# A minibinder against a DUF1285 protein from Halomonadaceae

A tryptophan sits in a proline-rich loop of the target, a DUF1285 domain-containing protein from Halomonadaceae. It lies at one side of a site that also takes in a leucine-rich helical stretch, several strands, and loops bearing arginines and glutamates. The binder is a helical miniprotein of 67 residues. Nothing here is measured: all structures and effects on binding are computational predictions.

Target sequence: MSLEPLLAHLAPLGPMPPLERWDPPLSGDMDLTIDAEGHWIHEGAPIRRAPLVRLLASVLRREADGHYYLVSPEEKWRIRVVDRPLLIVDADRDEGGDWWLTTQVGERVRLDGDHLLTLSRTPDGARVPELALRHGLSGRLNRPLFYRLVEAAEHRRRGETLALGLASGGHWHPLGCLDADGNEVACD

Starting binder: MSSSSSSPSSEFVEWLKQQLQNIKEENNSGDLDEEEIREDVKILATFFGIFPKDYPELIELLKKIFS

Co-folded model of the target and the binder:
Amino acid sequence: MSLEPLLAHLAPLGPMPPLERWDPPLSGDMDLTIDAEGHWIHEGAPIRRAPLVRLLASVLRREADGHYYLVSPEEKWRIRVVDRPLLIVDADRDEGGDWWLTTQVGERVRLDGDHLLTLSRTPDGARVPELALRHGLSGRLNRPLFYRLVEAAEHRRRGETLALGLASGGHWHPLGCLDADGNEVACD
Amino acid sequence: MSSSSSSPSSEFVEWLKQQLQNIKEENNSGDLDEEEIREDVKILATFFGIFPKDYPELIELLKKIFS
């Protein structure tokens, strides 16, 4: 399933369900995998209907055990997530200079103190930002967006290290750090 | 394996009906593909604990929503 047609057909999400009020027993494991490219694969086949993916994403949460669950008032099903449950596929800057990122399900989220951008490793070992969203979920920046944001990034010199990031919502959001030779290093 | 475990709260049922209606409005150009409806039913039935005996009612609901 291509992400671009999915985004083109999504309406803005309505009121979110009250996931925090639901504490049902675990019903089992569902044969549903979200792969590193944001595809939702049920019983070996991609879910083709974009609004159904959006509906399921609205009842998804990450619990303290680190696992991901689809949750209703009476049942909870564990699913498999290869990297992160959502992708971030676009970004734009408002007139005030704040950054707004768009998820694969059409959700627009401002980078601020409630939605922080942090670096973490992908399954293949690359350090790529993820955006905190809701209910313990996060979205991984896709690679084309990540490189676009690096080109737009603000630079801060810290000794021999060059920090790249975005200033938004009163916070600094790191994209990466480079040493004097231009090699990627950890941001402290 | 009782069917009572598949009875979601009325608040959730109303939320779900609204989401399915929003999906209908997004797809109002409308050729129904009965195989896609059956796949949608399998996903929803697993998630919500709906028994196979109730699948025909769910299929008819989805057909009305997507017609």

In the starting model, the binder's helix 1 lays F12 against the target's W22 and W15 against its P17. Helix 2 brings I43, L44 and F47 to a largely nonpolar surface, while its E36 and D40 pair with the target's R49. Each variant is made from the incumbent, the best design so far, and compared with it.

## Helix 1 and the loop around P73

The first variant is S9P, near the start of the binder's helix 1, where the serine only grazes the target's P73 and E74. The modelled binder holds the target no differently. The proline rests against P73, and the pose shifts. Proline is often tolerated in the first turn of a helix, which may explain why it costs nothing here, but its closer contact brings no gain. The starting design remains the incumbent.

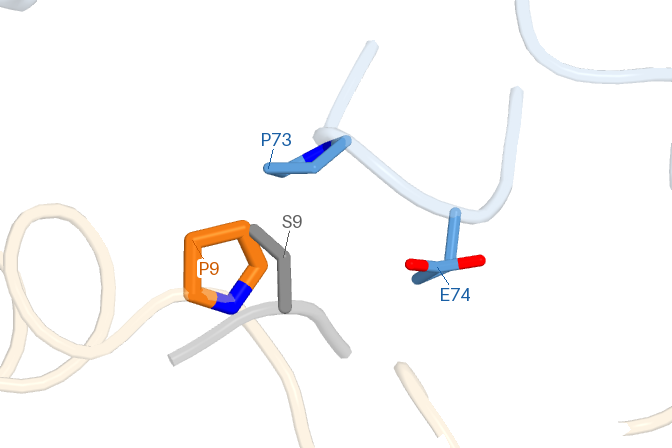
S9P beside the target's P73 and E74, with the old side chain in gray, the new one in orange and target residues in blue. These views use one predicted model apiece and draw its polar contacts as dashes; the text counts only contacts that most of the models share.

Next come F12P, L16A and L44F together. The binder's F12 lies against the target's W22, S72 and P73, its L16 against L55, and its L44, on helix 2, against L52. Carrying these changes, the binder forms a weaker predicted interaction than the incumbent. It has no reliable modelled pose, so no new contacts can be described. Proline removes an aromatic ring and may distort the helix, alanine shortens a nonpolar contact, and phenylalanine may crowd its neighbours. Any of these could be responsible, and none is kept.

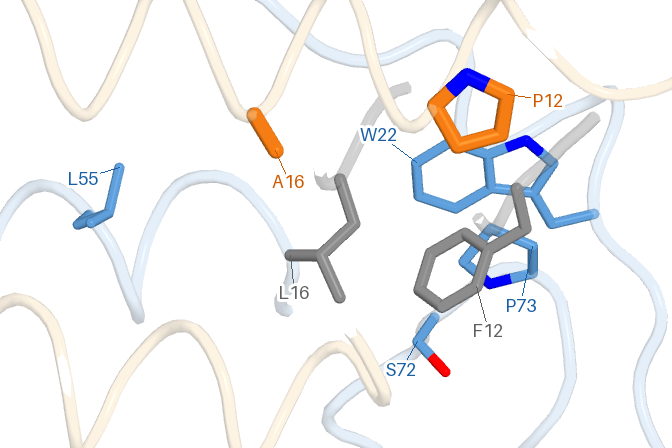
F12P and L16A, with the target's W22, L55, S72 and P73.

## Helix 3 and the rim near E75

I50K changes an isoleucine in the binder's helix 3 that has no consistent contact with the target. After this change, the binder is predicted to bind tighter. The lysine lies against the target's E75, next to another acid, E74. A long, positively charged side chain plausibly suits this acidic rim better than a branched hydrocarbon, although the model shows no salt bridge. I50K joins the incumbent.

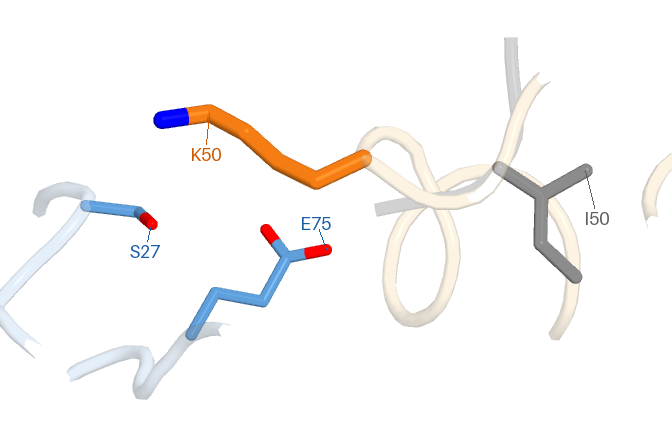
I50K with the target's S27 and E75, the old binder laid onto the new pose.

The following variant combines P8L, F51L and S67Q. The binder's P8 rests on the target's P73, F51 brushes S72, E74 and E75, and the terminal S67 has no regular partner. In this binder, the changes do not alter computed binding. L8 meets the target's R21 and W22 in place of P73, L51 and Q67 make no lasting contact, and the binder's L32 settles against the target's R49. The changes could each be neutral or could offset one another. The incumbent stands.

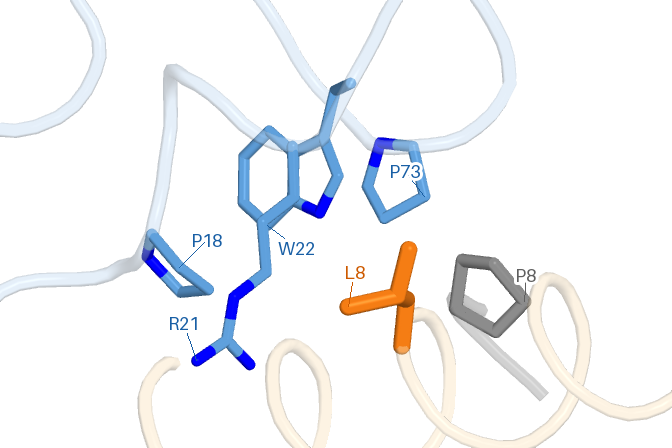
P8L among the target's P18, R21, W22 and P73.

## The flank at R48 and R49

E26D shortens an acid at the far end of the binder's helix 1, where the glutamate touches the target's A11 and forms a salt bridge with R54. With it introduced, the predicted verdict for binding is no change. The aspartate pairs with the target's R49 instead and lies against P51. Trading one arginine for another may be an even exchange, or this position may simply contribute little. E26 stays.

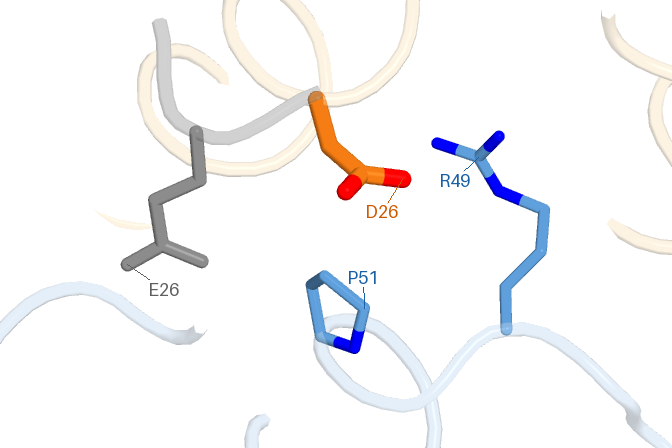
E26D with the target's R49 and P51, the old binder laid onto the new pose.

E11K, E36D and F66Q are tried as a set. In the incumbent, E11 lightly touches the target's R21, E36 lies against R49, and F66, on helix 4, just reaches R49. The changes make the binder bind worse in the prediction. K11 puts a positive charge near R21, D36 forms a salt bridge with R48, and Q66 loses touch with the target. The binder also loses the contact of its P8 with P73 and the hydrogen bond from its S9 to E74. Repulsion from R21 is a plausible contributor, but the set does not isolate it. All three changes are dropped.

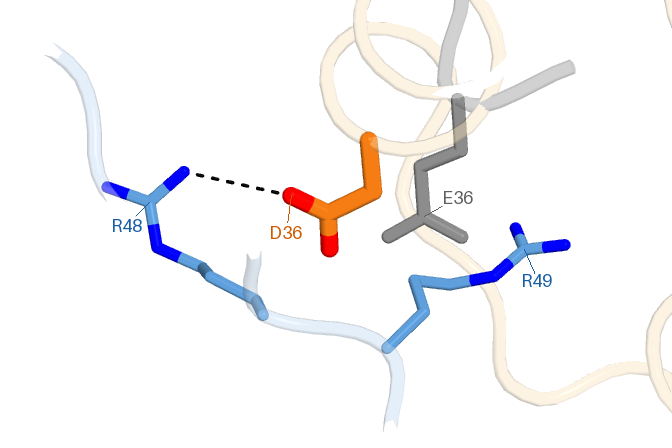
E36D beside the target's R48 and R49.

G30Q alters the loop between the binder's first two helices, where the glycine has no sustained contact with the target. The variant's computed interaction matches that of the incumbent. The glutamine finds no partner either, which suggests that the loop accepts a side chain here without using it for binding. The incumbent keeps its glycine.

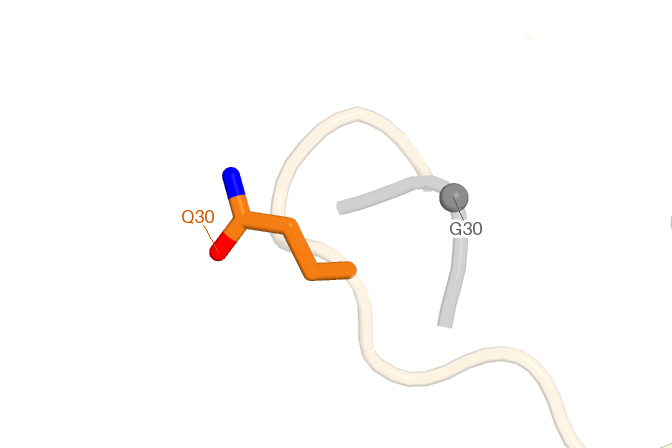
G30Q, with no target residue close enough to be drawn.

## Helix 1 along the nonpolar surface

W15L replaces the binder tryptophan that hydrogen-bonds to the backbone of the target's P15 and lies against P17, S58 and V59. After W15L, the binder is expected to bind more loosely, and the model cannot place it with confidence. Leucine is hydrophobic too, but it lacks both the broad ring and the indole NH that can donate a hydrogen bond. Losing either or both probably explains the result. W15 is retained.

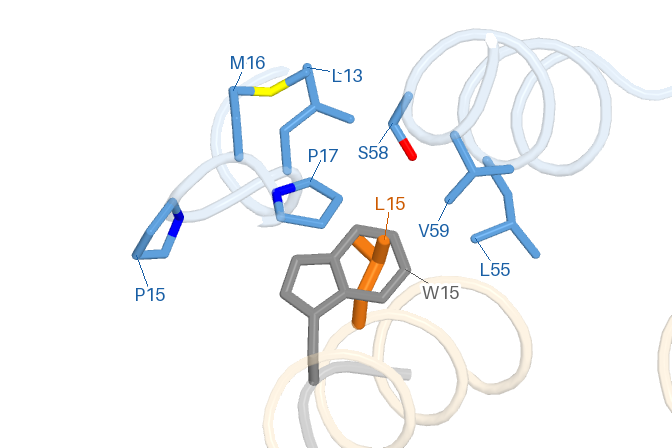
W15L among the target's L13, P15, M16, P17, L55, S58 and V59.

The next variant carries L20V, I23V and L32Y. The binder's L20 skims the target's L55, its I23 rests on P51, and its loop residue L32 is in faint contact with R49. Together, the changes reduce predicted binding. Both valines keep the partners of the residues they replace, and Y32 lies more fully against R49. The binder's F12 also reaches V59, and its E36 gains a salt bridge with R49, so the contacts do not explain the loss. Valine is smaller and less suited to helices, which could matter for the binder's own fold. The set is discarded.

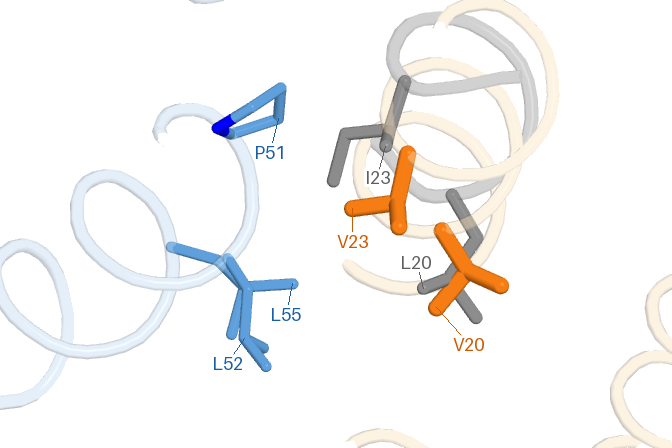
I23V and L20V with the target's P51, L52 and L55, the old binder laid onto the new pose.

F12L, on its own, replaces the binder ring that sits against the target's W22, S72 and P73. The predicted verdict is impaired binding, and no dependable pose emerges. Tryptophan and proline both offer ring faces that suit an aromatic partner, and leucine presumably cannot cover them as phenylalanine does. Loss of this ring could also account for the earlier result with F12P. F12 stays.

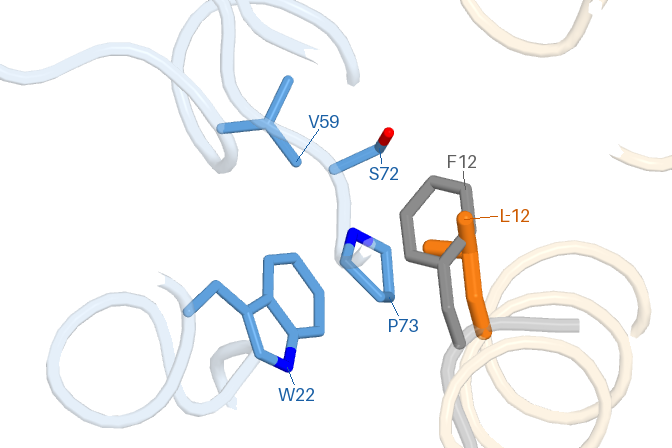
F12L with the target's W22, V59, S72 and P73.

## Helix 3 and positions around the interface

F51L now appears alone, at the helix 3 position where the binder's phenylalanine brushes the target's S72, E74 and E75. The change makes the modelled binder bind better. The leucine itself only grazes E74, and the gains lie elsewhere: the binder's F12 reaches V59, its L32 meets R49, and its T46 makes a backbone hydrogen bond to W77, although F47 loses contact with M30. A smaller side chain may let the neighbouring helices seat better. The same change gave no net benefit alongside P8L and S67Q, so those companions may have masked it. F51L is carried forward.

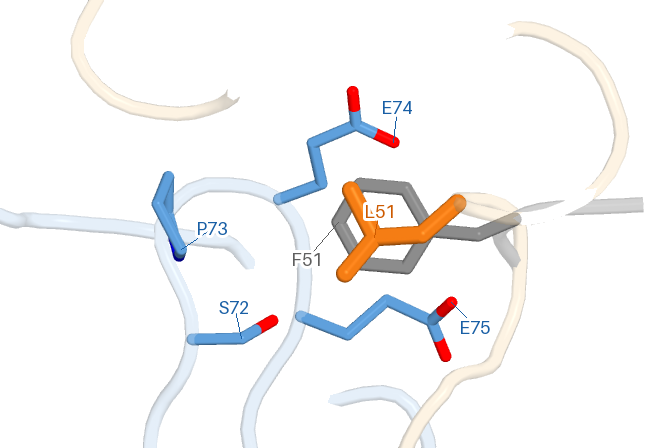
F51L beside the target's S72, P73, E74 and E75.

F12M, I23V and L51K follow together. The incumbent's F12 contacts the target's W22, V59, S72 and P73, its I23 contacts P51 and L52, and its L51 lightly touches E74. This variant forms a far weaker predicted interaction. M12 keeps S72 and P73 but loses W22 and V59, V23 loses L52, and K51 has no stable partner. The pose shifts, and although the binder's E26 gains a salt bridge with R54, its W15 loses the hydrogen bond to P15, L16 leaves L55, and N27 loses a hydrogen bond to R49. Removing the ring at position 12 is a likely factor, given F12L, but the other changes may share the cost. None is adopted.

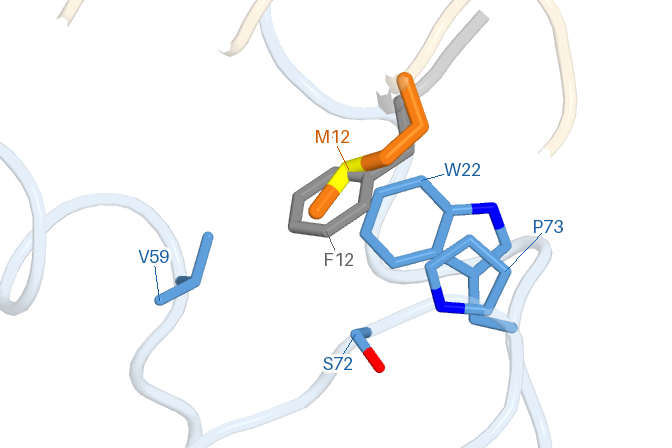
F12M with the target's W22, V59, S72 and P73.

E26V removes the charge from a binder residue that now lies against the target's R49 and P51. The binder is predicted to bind as before. The valine keeps only P51, while the binder's K50 regains contact with E75 and its L32 parts from R49. With both aspartate and valine tolerated, position 26 seems to need neither its length nor its charge. The incumbent is unchanged.

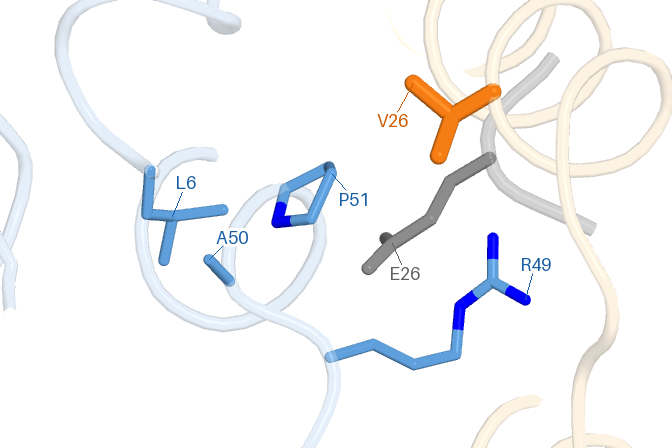
E26V near the target's L6, R49, A50 and P51.

S5I, G30Q and I37Q alter the binder's N-terminal tail, its first connecting loop and helix 2, at positions with no persistent target contact. In this binder, the set boosts computed binding. I5 and Q30 remain out of contact, and Q37 just reaches the target's R49. The binder's F12 gains P17, its I43 trades the target's I47 and L56 for M30 and L32, and its E11 loses a salt bridge with R21. The benefit may come from a resettling of the interface. G30Q alone was neutral on an earlier incumbent, but no single change can be credited. All three are kept.

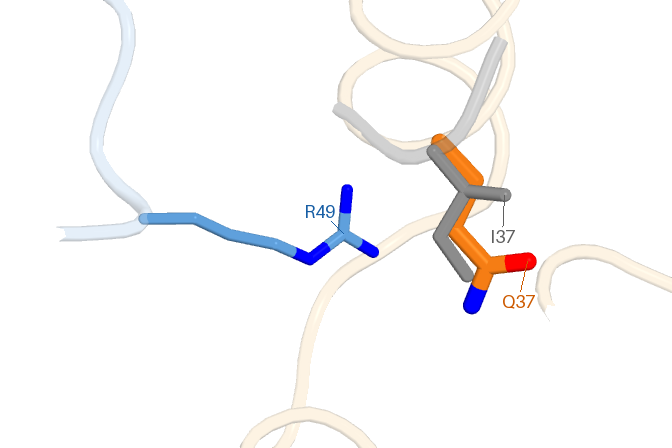
I37Q beside the target's R49.

P52F changes a proline in the binder's helix 3 that makes no regular contact with the target. The expected verdict for binding is no change. The phenylalanine also stays clear of the target, although the binder's K50 again lies against E75. An aromatic ring apparently adds little where it has no surface to meet, and P52 stays.

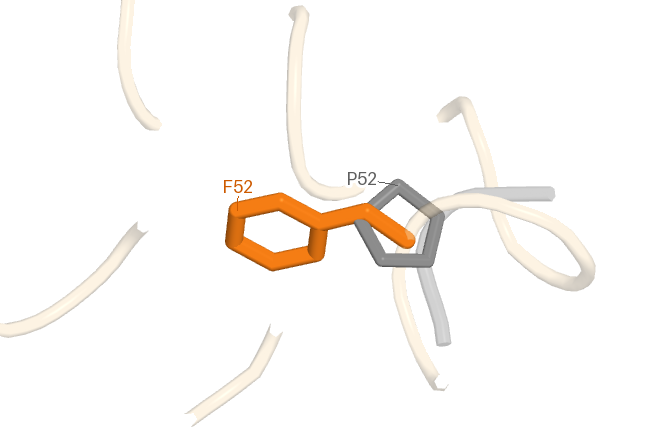
P52F, with no target residue close enough to be drawn.

## What the target wants from a binder

The best design overall carries S5I, G30Q, I37Q, I50K and F51L. It is predicted to bind far better than the starting design, and its interface is modelled with confidence.

Final binder: MSSSISSPSSEFVEWLKQQLQNIKEENNSQDLDEEEQREDVKILATFFGKLPKDYPELIELLKKIFS

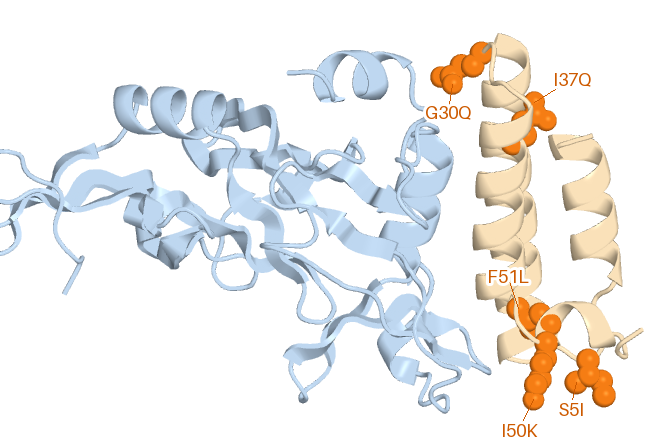
The whole final complex, with the target in pale blue, the binder in pale orange and side chains that differ from the start as orange spheres.

The predictions favor two aromatic anchors on the binder's helix 1. F12 sits among the target's P17, W22, V59, S72 and P73, while W15 covers P17, L55, S58 and V59 and hydrogen-bonds to the backbone of P15. Leucine is an inadequate substitute for either.

The rest of the modelled core is mostly nonpolar. The binder's L16, I23 and L44 cover the target's P51, L52 and L55, its I43 meets M30, L32 and H42, and its F47 meets V59, L70, V71 and S72. None of these is changed alone, so their individual requirements remain uncertain.

At the rim, the models pair the binder's E36 and D40 with the target's R48 and R49, and its K42 with E43. They favor lysine over isoleucine at binder position 50, whose final link to E75 is a backbone hydrogen bond, and leucine over phenylalanine at 51. Binder positions 9, 26, 30 and 52 tolerate the substitutions tried.

Above all, the predictions argue against giving up either helix 1 ring. More tentatively, since the evidence comes from combined changes, they disfavor shortening the binder's I23 or placing a positive charge beside the target's R21.